Designing a minibinder against Prosthecochloris acylphosphatase

The binder covers a helix of this acylphosphatase, the loops beside it and the strand near the target's C-terminus. This surface mixes greasy side chains with charged ones, mostly arginines. The 93-residue minibinder meets it chiefly with helices 1 and 4.

Target sequence: MNRQLRLFVEGKVQGVGYRMFIYRQALLLDLEGYVRNLPDGRVEIFATGEDETLEKLVNMARKGPPAAKVSSLSRNEEHYTGRFGGFRVEA

Starting binder: MKIRREDVKEVFLDILEYLAGYLKDKDAKLYKKVEKLLKKVKGMDEKTDIAELINEIVEIIEEVKKVPDSEELKKYIKEFYEFREFVELKELN

Here is the predicted structure of the unmutated complex.
């Protein structure tokens, strides 16, 4: 089943290659959405795709790249709105 | 699966901003090279040579390795090299 998730990641997650890590993982998993740094220091990940594949991305996001230190990850399921058109790194 | 130039730009800004912060009080010459390249990346357009920018970033990274380093720096550099390999295997749009 296709689902749509919005994740908010807290910790040492900006300036540590986190967006680059998520971008690569999402593309390898054939997921759609985006990743971006928030002004409050969090990272936002929006992802849509198959449920099992989304869970793989969530697990990778909780782990993060080696330089990151993820202190928490919150998730919200959103109403699935269809294809997003690839995976993006947002400013 | 295609890689957009705008996504690559954001990745380049990330690593260069990291390197600038690392170098600011450690190596003024390299810091100036990073700041110059940051300006170049911020101004990139559809005609900008992505491979040339990658080579310029790698050149700076190889010089940075000669400065006393940190485990965090080594990990970030590794992530960037994995990104470079990913980009080289994919089609840019």
């Amino acid at each position: 089943m296709n689902r749509q998730l919005r994740l908010f990641v807290e910790g040492k997650v900006q300036g540590v290659g986190y967006r680059m890590f998520i971008y690569r993982q999402a593309l390898l998993l054939d997921l759609e959405g985006y990743v971006r740094n928030l002004p409050d220091g969090r990272v936002e990940i929006f992802a849509t795709g198959e449920d099992e594949t989304l869970e793989k991305l969530v697990n990778m996001a909780r782990k993060g790249p080696p330089a990151a230190k993820v202190s928490s990850l919150s998730r919200n399921e959103e109403h699935y709105t269809g294809r997003f058109g690839g995976f993006r790194v947002e400013a | 699966m295609k890689i957009r130039r705008e996504d690559v730009k954001e990745v380049f800004l990330d690593i260069l901003e990291y390197l600038a912060g690392y170098l600011k009080d450690k190596d003024a010459k390299l810091y100036k090279k990073v700041e110059k390249l940051l300006k170049k990346v911020k101004g990139m357009d559809e005609k900008t040579d992505i491979a040339e920018l990658i080579n310029e970033i790698v050149e700076i990274i190889e010089e940075v390795k000669k400065v006393p380093d940190s485990e965090e720096l080594k990990k970030y550099i590794k992530e960037f090299y994995e990104f470079r390999e990913f980009v080289e295997l994919k089609e840019l749009n």

Every structure and outcome here is computed rather than measured, with each effect resting on how a predicted interface scores. Each trial makes a swap in the parent, the best design so far.

Trial 1. What does Glu72→Leu do in binder helix 4, where the glutamate forms a salt bridge with target Lys12?

Prediction: Affinity is essentially unchanged, and the parent stays. Leucine gives up the bridge and rests against target Ala67. Either the charge pair is worth little or the new nonpolar contact offsets its loss.

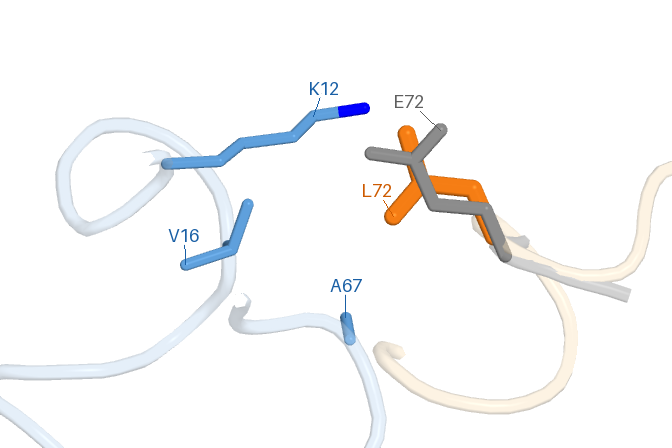
Glu72→Leu near target Lys12, Val16 and Ala67, with the old side chain gray, the new one orange and target residues blue. These views use one predicted model apiece and draw its polar contacts as dashes; the text follows the consensus of the predictions, so the two can differ.

Trial 2. Binder Phe86, in helix 4, lies against target Arg24, Leu27 and Leu28. How does Phe86→Leu fare?

Prediction: The calculation has no real preference, so phenylalanine remains. Leucine keeps Arg24 and Leu27 but misses Leu28, while binder Ile3 picks up Leu27. An aromatic ring seems unnecessary here.

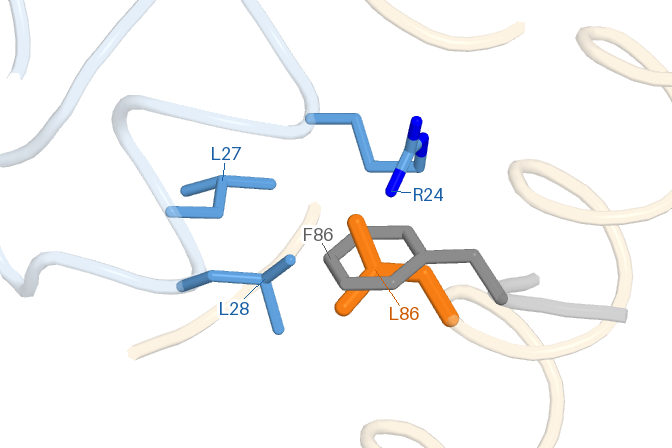
Phe86→Leu with target Arg24, Leu27 and Leu28.

Trial 3. Arg4, in the binder's opening loop, touches target Arg88, putting like charges close together. What follows from Arg4→Pro?

Prediction: The swap is disfavored by the calculation and dropped. Proline still touches Arg88, binder Asp7 gains a salt bridge to that arginine, and binder Ile3 reaches target Tyr23, but binder Met1 leaves target Leu27. Proline's rigid backbone may reshape the loop at a cost that outweighs the charge relief.

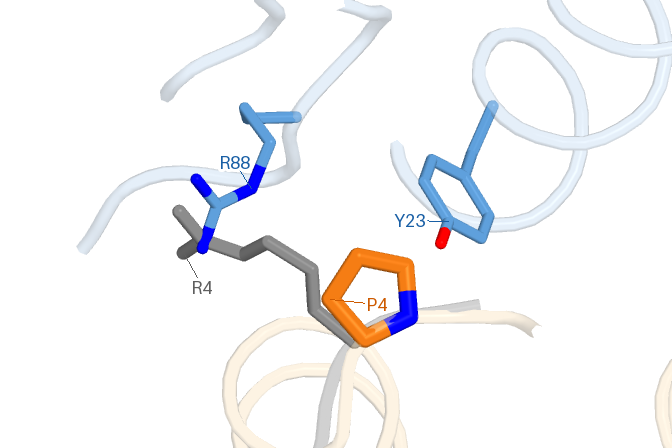
Arg4→Pro with target Tyr23 and Arg88.

Trial 4. Asp7, in binder helix 1, nestles among target Tyr23, Arg88 and Val89, hydrogen bonding to Tyr23 and the Val89 backbone. What is the effect of Asp7→Trp?

Prediction: Affinity is expected to be far lower, and the swap is discarded. The model cannot place this binder reliably. The large indole probably neither fits the site nor replaces aspartate's hydrogen bonds.

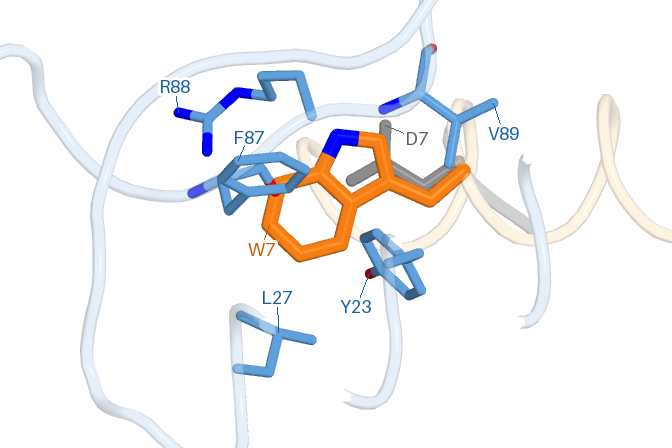
Asp7→Trp, overlaid on the parent's pose, with target Tyr23, Leu27, Phe87, Arg88 and Val89.

Trial 5. How does the complex respond to Phe80→Gln, at a helix 4 position that touches target Met20?

Prediction: The swap is predicted to destabilize it severely and is not kept. No dependable binding arrangement emerges. A polar amide is probably a poor partner for methionine, and the ring may also support the binder's own fold.

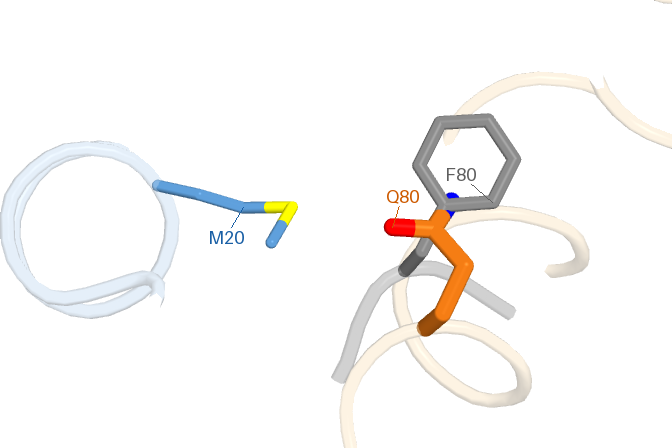
Phe80→Gln, overlaid on the parent's pose, with target Met20.

Trial 6. What about Asp7→Ala, at the binder position that hydrogen bonds to target Tyr23 and the Val89 backbone?

Prediction: This variant underperforms badly in silico, with no trustworthy placement, so aspartate stays. Alanine cannot crowd the site, which suggests that the missing polar group is the trouble.

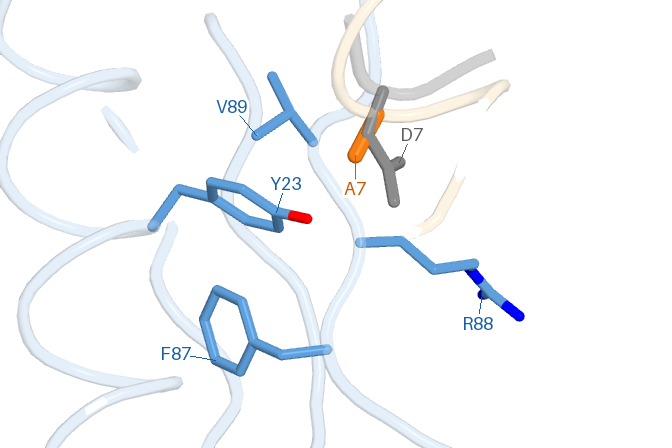
Asp7→Ala with target Tyr23, Phe87, Arg88 and Val89.

Trial 7. What happens when Glu72→Trp replaces the binder's salt bridge partner for target Lys12?

Prediction: Computed affinity hardly moves, and the parent stands. Tryptophan only grazes target Lys12, Gly15 and Ala67, and binder Tyr76 loses contact with target Met20. Position 72 appears open enough to take bulk without profiting from it.

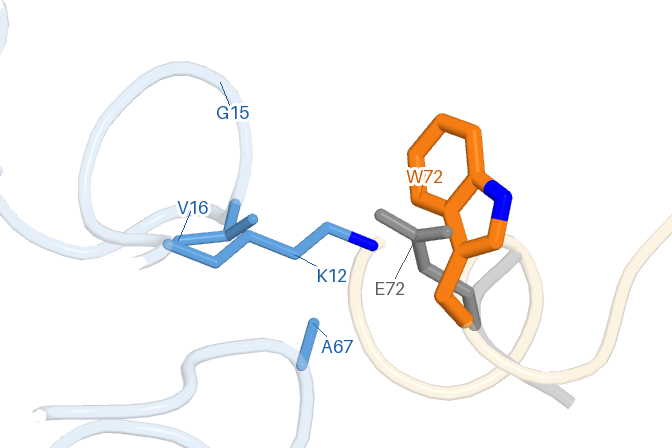
Glu72→Trp with target Lys12, Gly15, Val16 and Ala67.

Trial 8. How does Phe86→Met compare, where the binder's ring covers target Arg24, Leu27 and Leu28?

Prediction: The two designs are about level in silico, so nothing is carried forward. Methionine keeps Arg24 and Leu27 and trades Leu28 for target Tyr23. This patch seems to accept nonpolar side chains of several shapes.

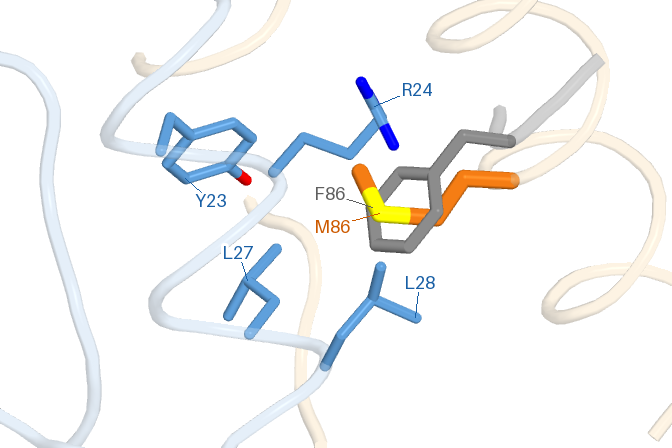
Phe86→Met with target Tyr23, Arg24, Leu27 and Leu28.

Trial 9. Asp7→Asn turns the binder's carboxylate, bonded to target Tyr23 and the Val89 backbone, into an amide. What results?

Prediction: The variant is expected to be a weaker binder and is set aside. Asparagine keeps aspartate's contacts and adds a hydrogen bond to the backbone of target Phe87. The contacts do not explain the decline.

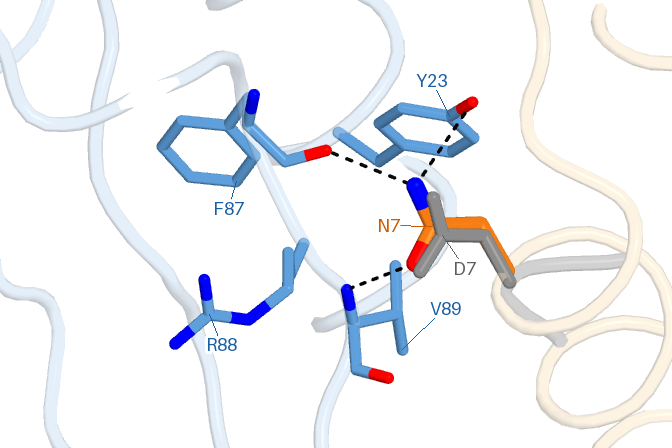
Asp7→Asn with target Tyr23, Phe87, Arg88 and Val89.

Trial 10. Asp7→Glu keeps the charge but lengthens the binder side chain lodged among target Tyr23, Arg88 and Val89. How does it fare?

Prediction: The calculation strongly disfavors it and finds no convincing complex, leaving the parent in place. Charge alone is not enough, and the extra carbon probably carries the carboxylate past its partners.

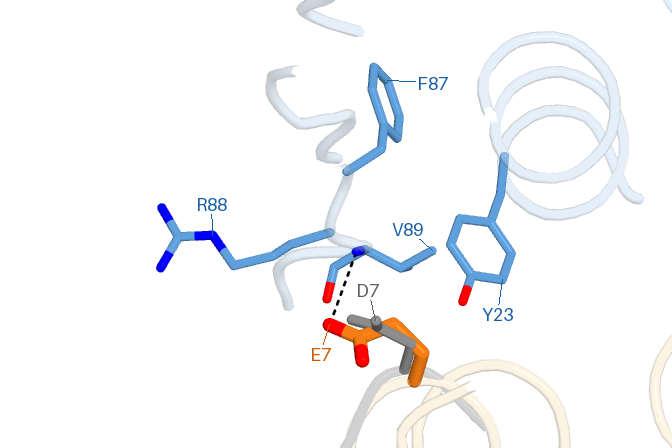
Asp7→Glu with target Tyr23, Phe87, Arg88 and Val89.

Trial 11. What does Asp7→Met do to the binder position that hydrogen bonds with target Tyr23 and Val89?

Prediction: Predicted affinity is much lower, and the swap is dropped. The binder's placement is again uncertain. Methionine is long and hydrogen bonds poorly, both likely handicaps so close to the target's backbone.

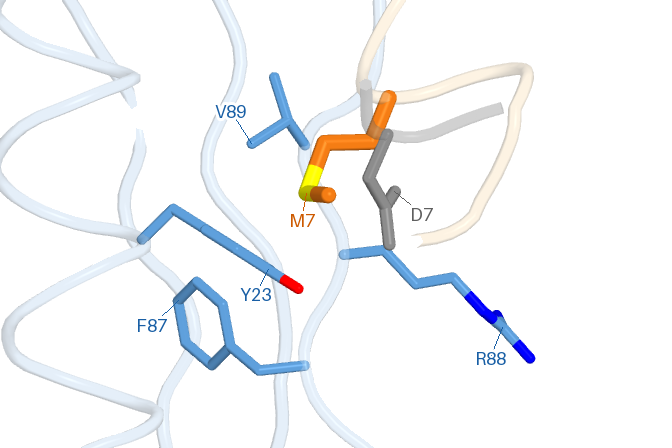
Asp7→Met with target Tyr23, Phe87, Arg88 and Val89.

Trial 12. Glu10, in binder helix 1, forms a salt bridge with target Arg19 and touches Val89 and Ala91. What is the effect of Glu10→Leu?

Prediction: The swap is predicted to stabilize the complex, and this design becomes the parent. Leucine lies along target Val89, Glu90 and Ala91. The bridge to Arg19 goes, as does that between binder Glu82 and target Arg24. Covering the strand with a nonpolar side chain may repay those losses, as may removing a negative charge near Glu90.

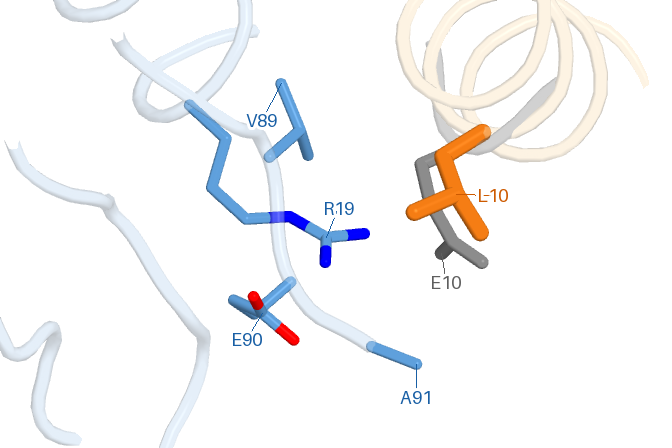
Glu10→Leu with target Arg19, Val89, Glu90 and Ala91.

Trial 13. In the Leu10 parent, what does Glu72→Gln do at the salt bridge with target Lys12?

Prediction: No real change in affinity is expected, and glutamate stays. Glutamine instead touches target Ala67 and hydrogen bonds to its backbone. As with leucine and tryptophan, the bridge appears dispensable.

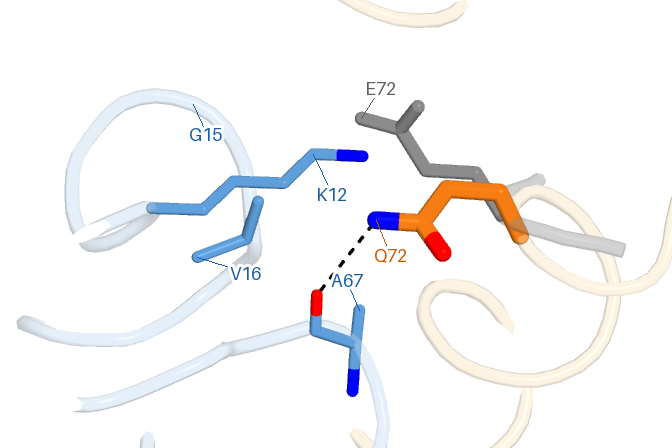
Glu72→Gln with target Lys12, Gly15, Val16 and Ala67.

Trial 14. What comes of Asp7→Ser, where the binder's aspartate bonds to target Tyr23 and the Val89 backbone?

Prediction: Serine outperforms aspartate in silico and joins Leu10 in the parent. It still touches Tyr23, Arg88 and Val89 and keeps the Val89 hydrogen bond, while the backbone of binder Arg4 takes over bonding to Tyr23. The site seems to need a short polar group: alanine lacks one, and glutamate, methionine and tryptophan are probably too big. Serine's compactness may explain its edge over aspartate and asparagine.

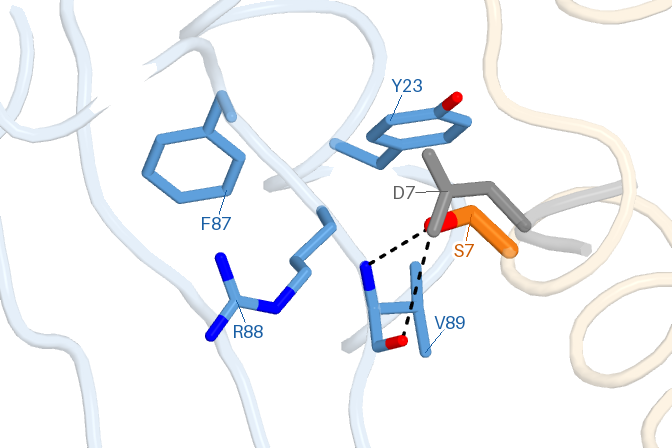
Asp7→Ser with target Tyr23, Phe87, Arg88 and Val89.

Trial 15. Tyr18, in binder helix 1, only brushes target Gly15. What does removing its hydroxyl with Tyr18→Phe do?

Prediction: Computed affinity is lower, so tyrosine is retained. Phenylalanine brushes Gly15 in the same way, and the interface contacts leave the difference unexplained.

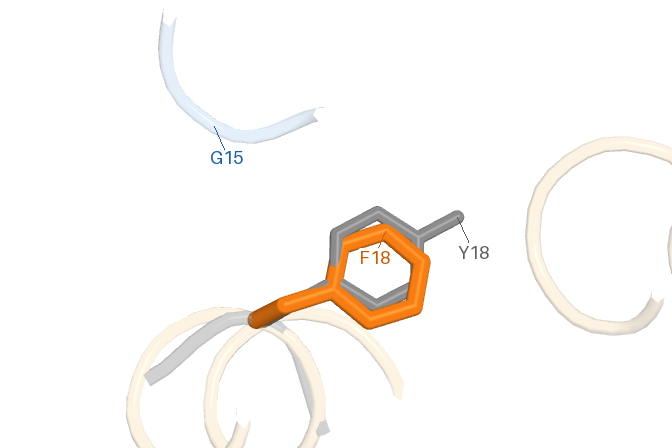
Tyr18→Phe with target Gly15.

Trial 16. Phe83, in binder helix 4, sits against target Met20 and Tyr23. How does Phe83→Leu compare?

Prediction: It is expected to be a far weaker binder and is discarded. Leucine still meets both residues and adds target Arg24, but binder Lys75 loses target Ala67 and binder Glu79 loses target Pro65. The broad ring may be what seats helix 4 along the target.

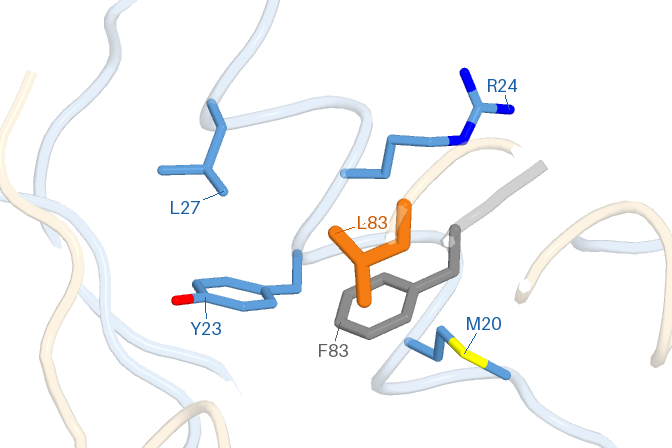
Phe83→Leu with target Met20, Tyr23, Arg24 and Leu27.

Trial 17. Glu79, in binder helix 4, touches target Met20, Phe21 and Pro65 and forms a salt bridge with Arg24. What follows from Glu79→Leu?

Prediction: The calculation rates the two about equally, and the parent is kept. Leucine loses the bridge, holds the other contacts and adds target Gly17. Binder Ile15 gains contact with Met20 as binder Phe80 loses it. These gains and losses probably cancel.

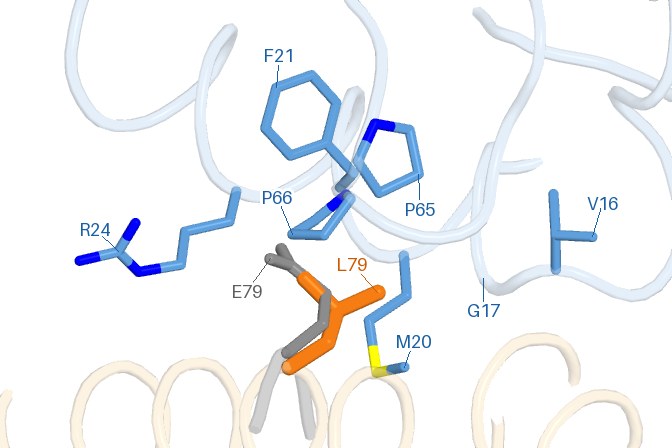
Glu79→Leu with target Val16, Gly17, Met20, Phe21, Arg24, Pro65 and Pro66.

Trial 18. Val11, in binder helix 1, touches target Met20. What does Val11→Leu do?

Prediction: Predicted affinity is higher, and Leu11 joins Ser7 and Leu10 in the parent. Leucine keeps Met20 and reaches target Arg19, Tyr23 and Val89. Elsewhere, binder Met1 gains target Glu32 and binder Tyr76 loses Met20. The longer side chain likely fills a hollow that valine leaves partly empty.

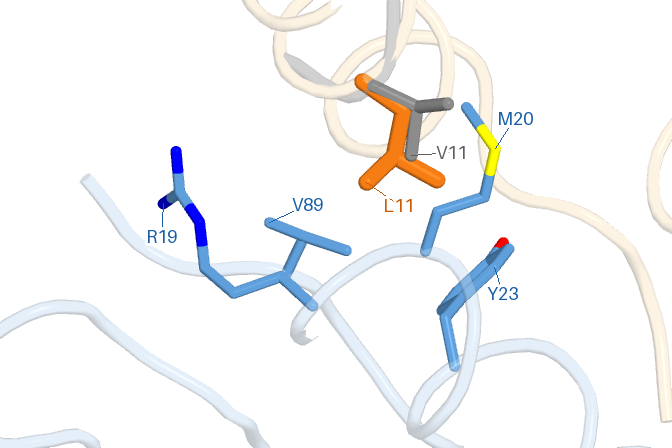
Val11→Leu with target Arg19, Met20, Tyr23 and Val89.

Trial 19. With binder Leu11 enclosed by target Arg19, Met20, Tyr23 and Val89, what is the effect of Leu11→Tyr?

Prediction: The swap is predicted to destabilize the complex greatly, so leucine stays. The model settles on no reliable arrangement. A hollow that suits leucine is probably too small for a rigid ring with a polar tip.

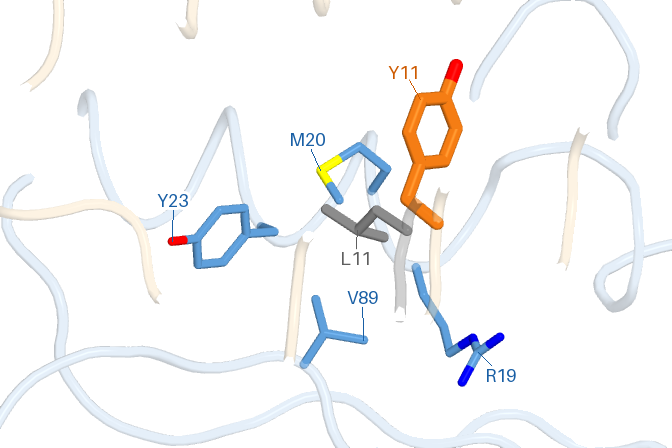
Leu11→Tyr with target Arg19, Met20, Tyr23 and Val89.

The best design overall carries Asp7→Ser/Glu10→Leu/Val11→Leu, all in helix 1. It far outperforms the starting binder in silico, and its interface is predicted with confidence.

Final binder: MKIRRESVKLLFLDILEYLAGYLKDKDAKLYKKVEKLLKKVKGMDEKTDIAELINEIVEIIEEVKKVPDSEELKKYIKEFYEFREFVELKELN

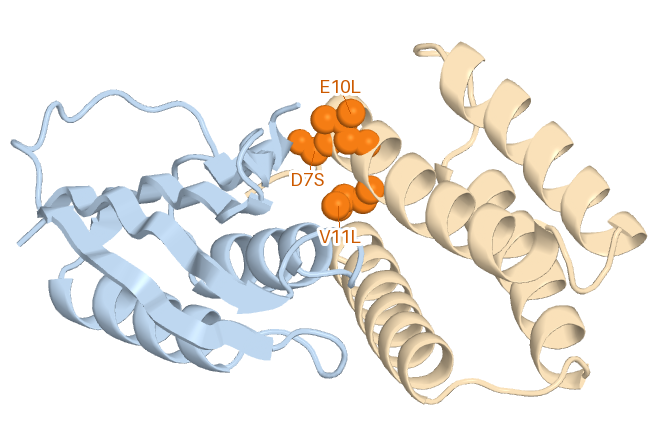
The whole final complex, with the target pale blue, the binder pale orange and the side chains that differ from the start as orange spheres.

The predictions favor a close, largely nonpolar fit around target Met20, Tyr23 and Val89. They favor leucine at binder position 10 to cover the target's strand, and leucine at 11 to fill the hollow beside it. At 7 they favor a short side chain that can hydrogen bond to the Val89 backbone, with serine the best tried. In helix 4, they favor keeping phenylalanine at 80 and 83, both against Met20.

Other positions look permissive. Binder position 86 accepts phenylalanine, leucine or methionine, and the salt bridges from 72 and 79 can be traded away with little predicted effect. The calculations advise against long or purely nonpolar side chains at 7, tyrosine at 11, glutamine at 80, leucine at 83, proline at 4 and removing the hydroxyl of binder Tyr18.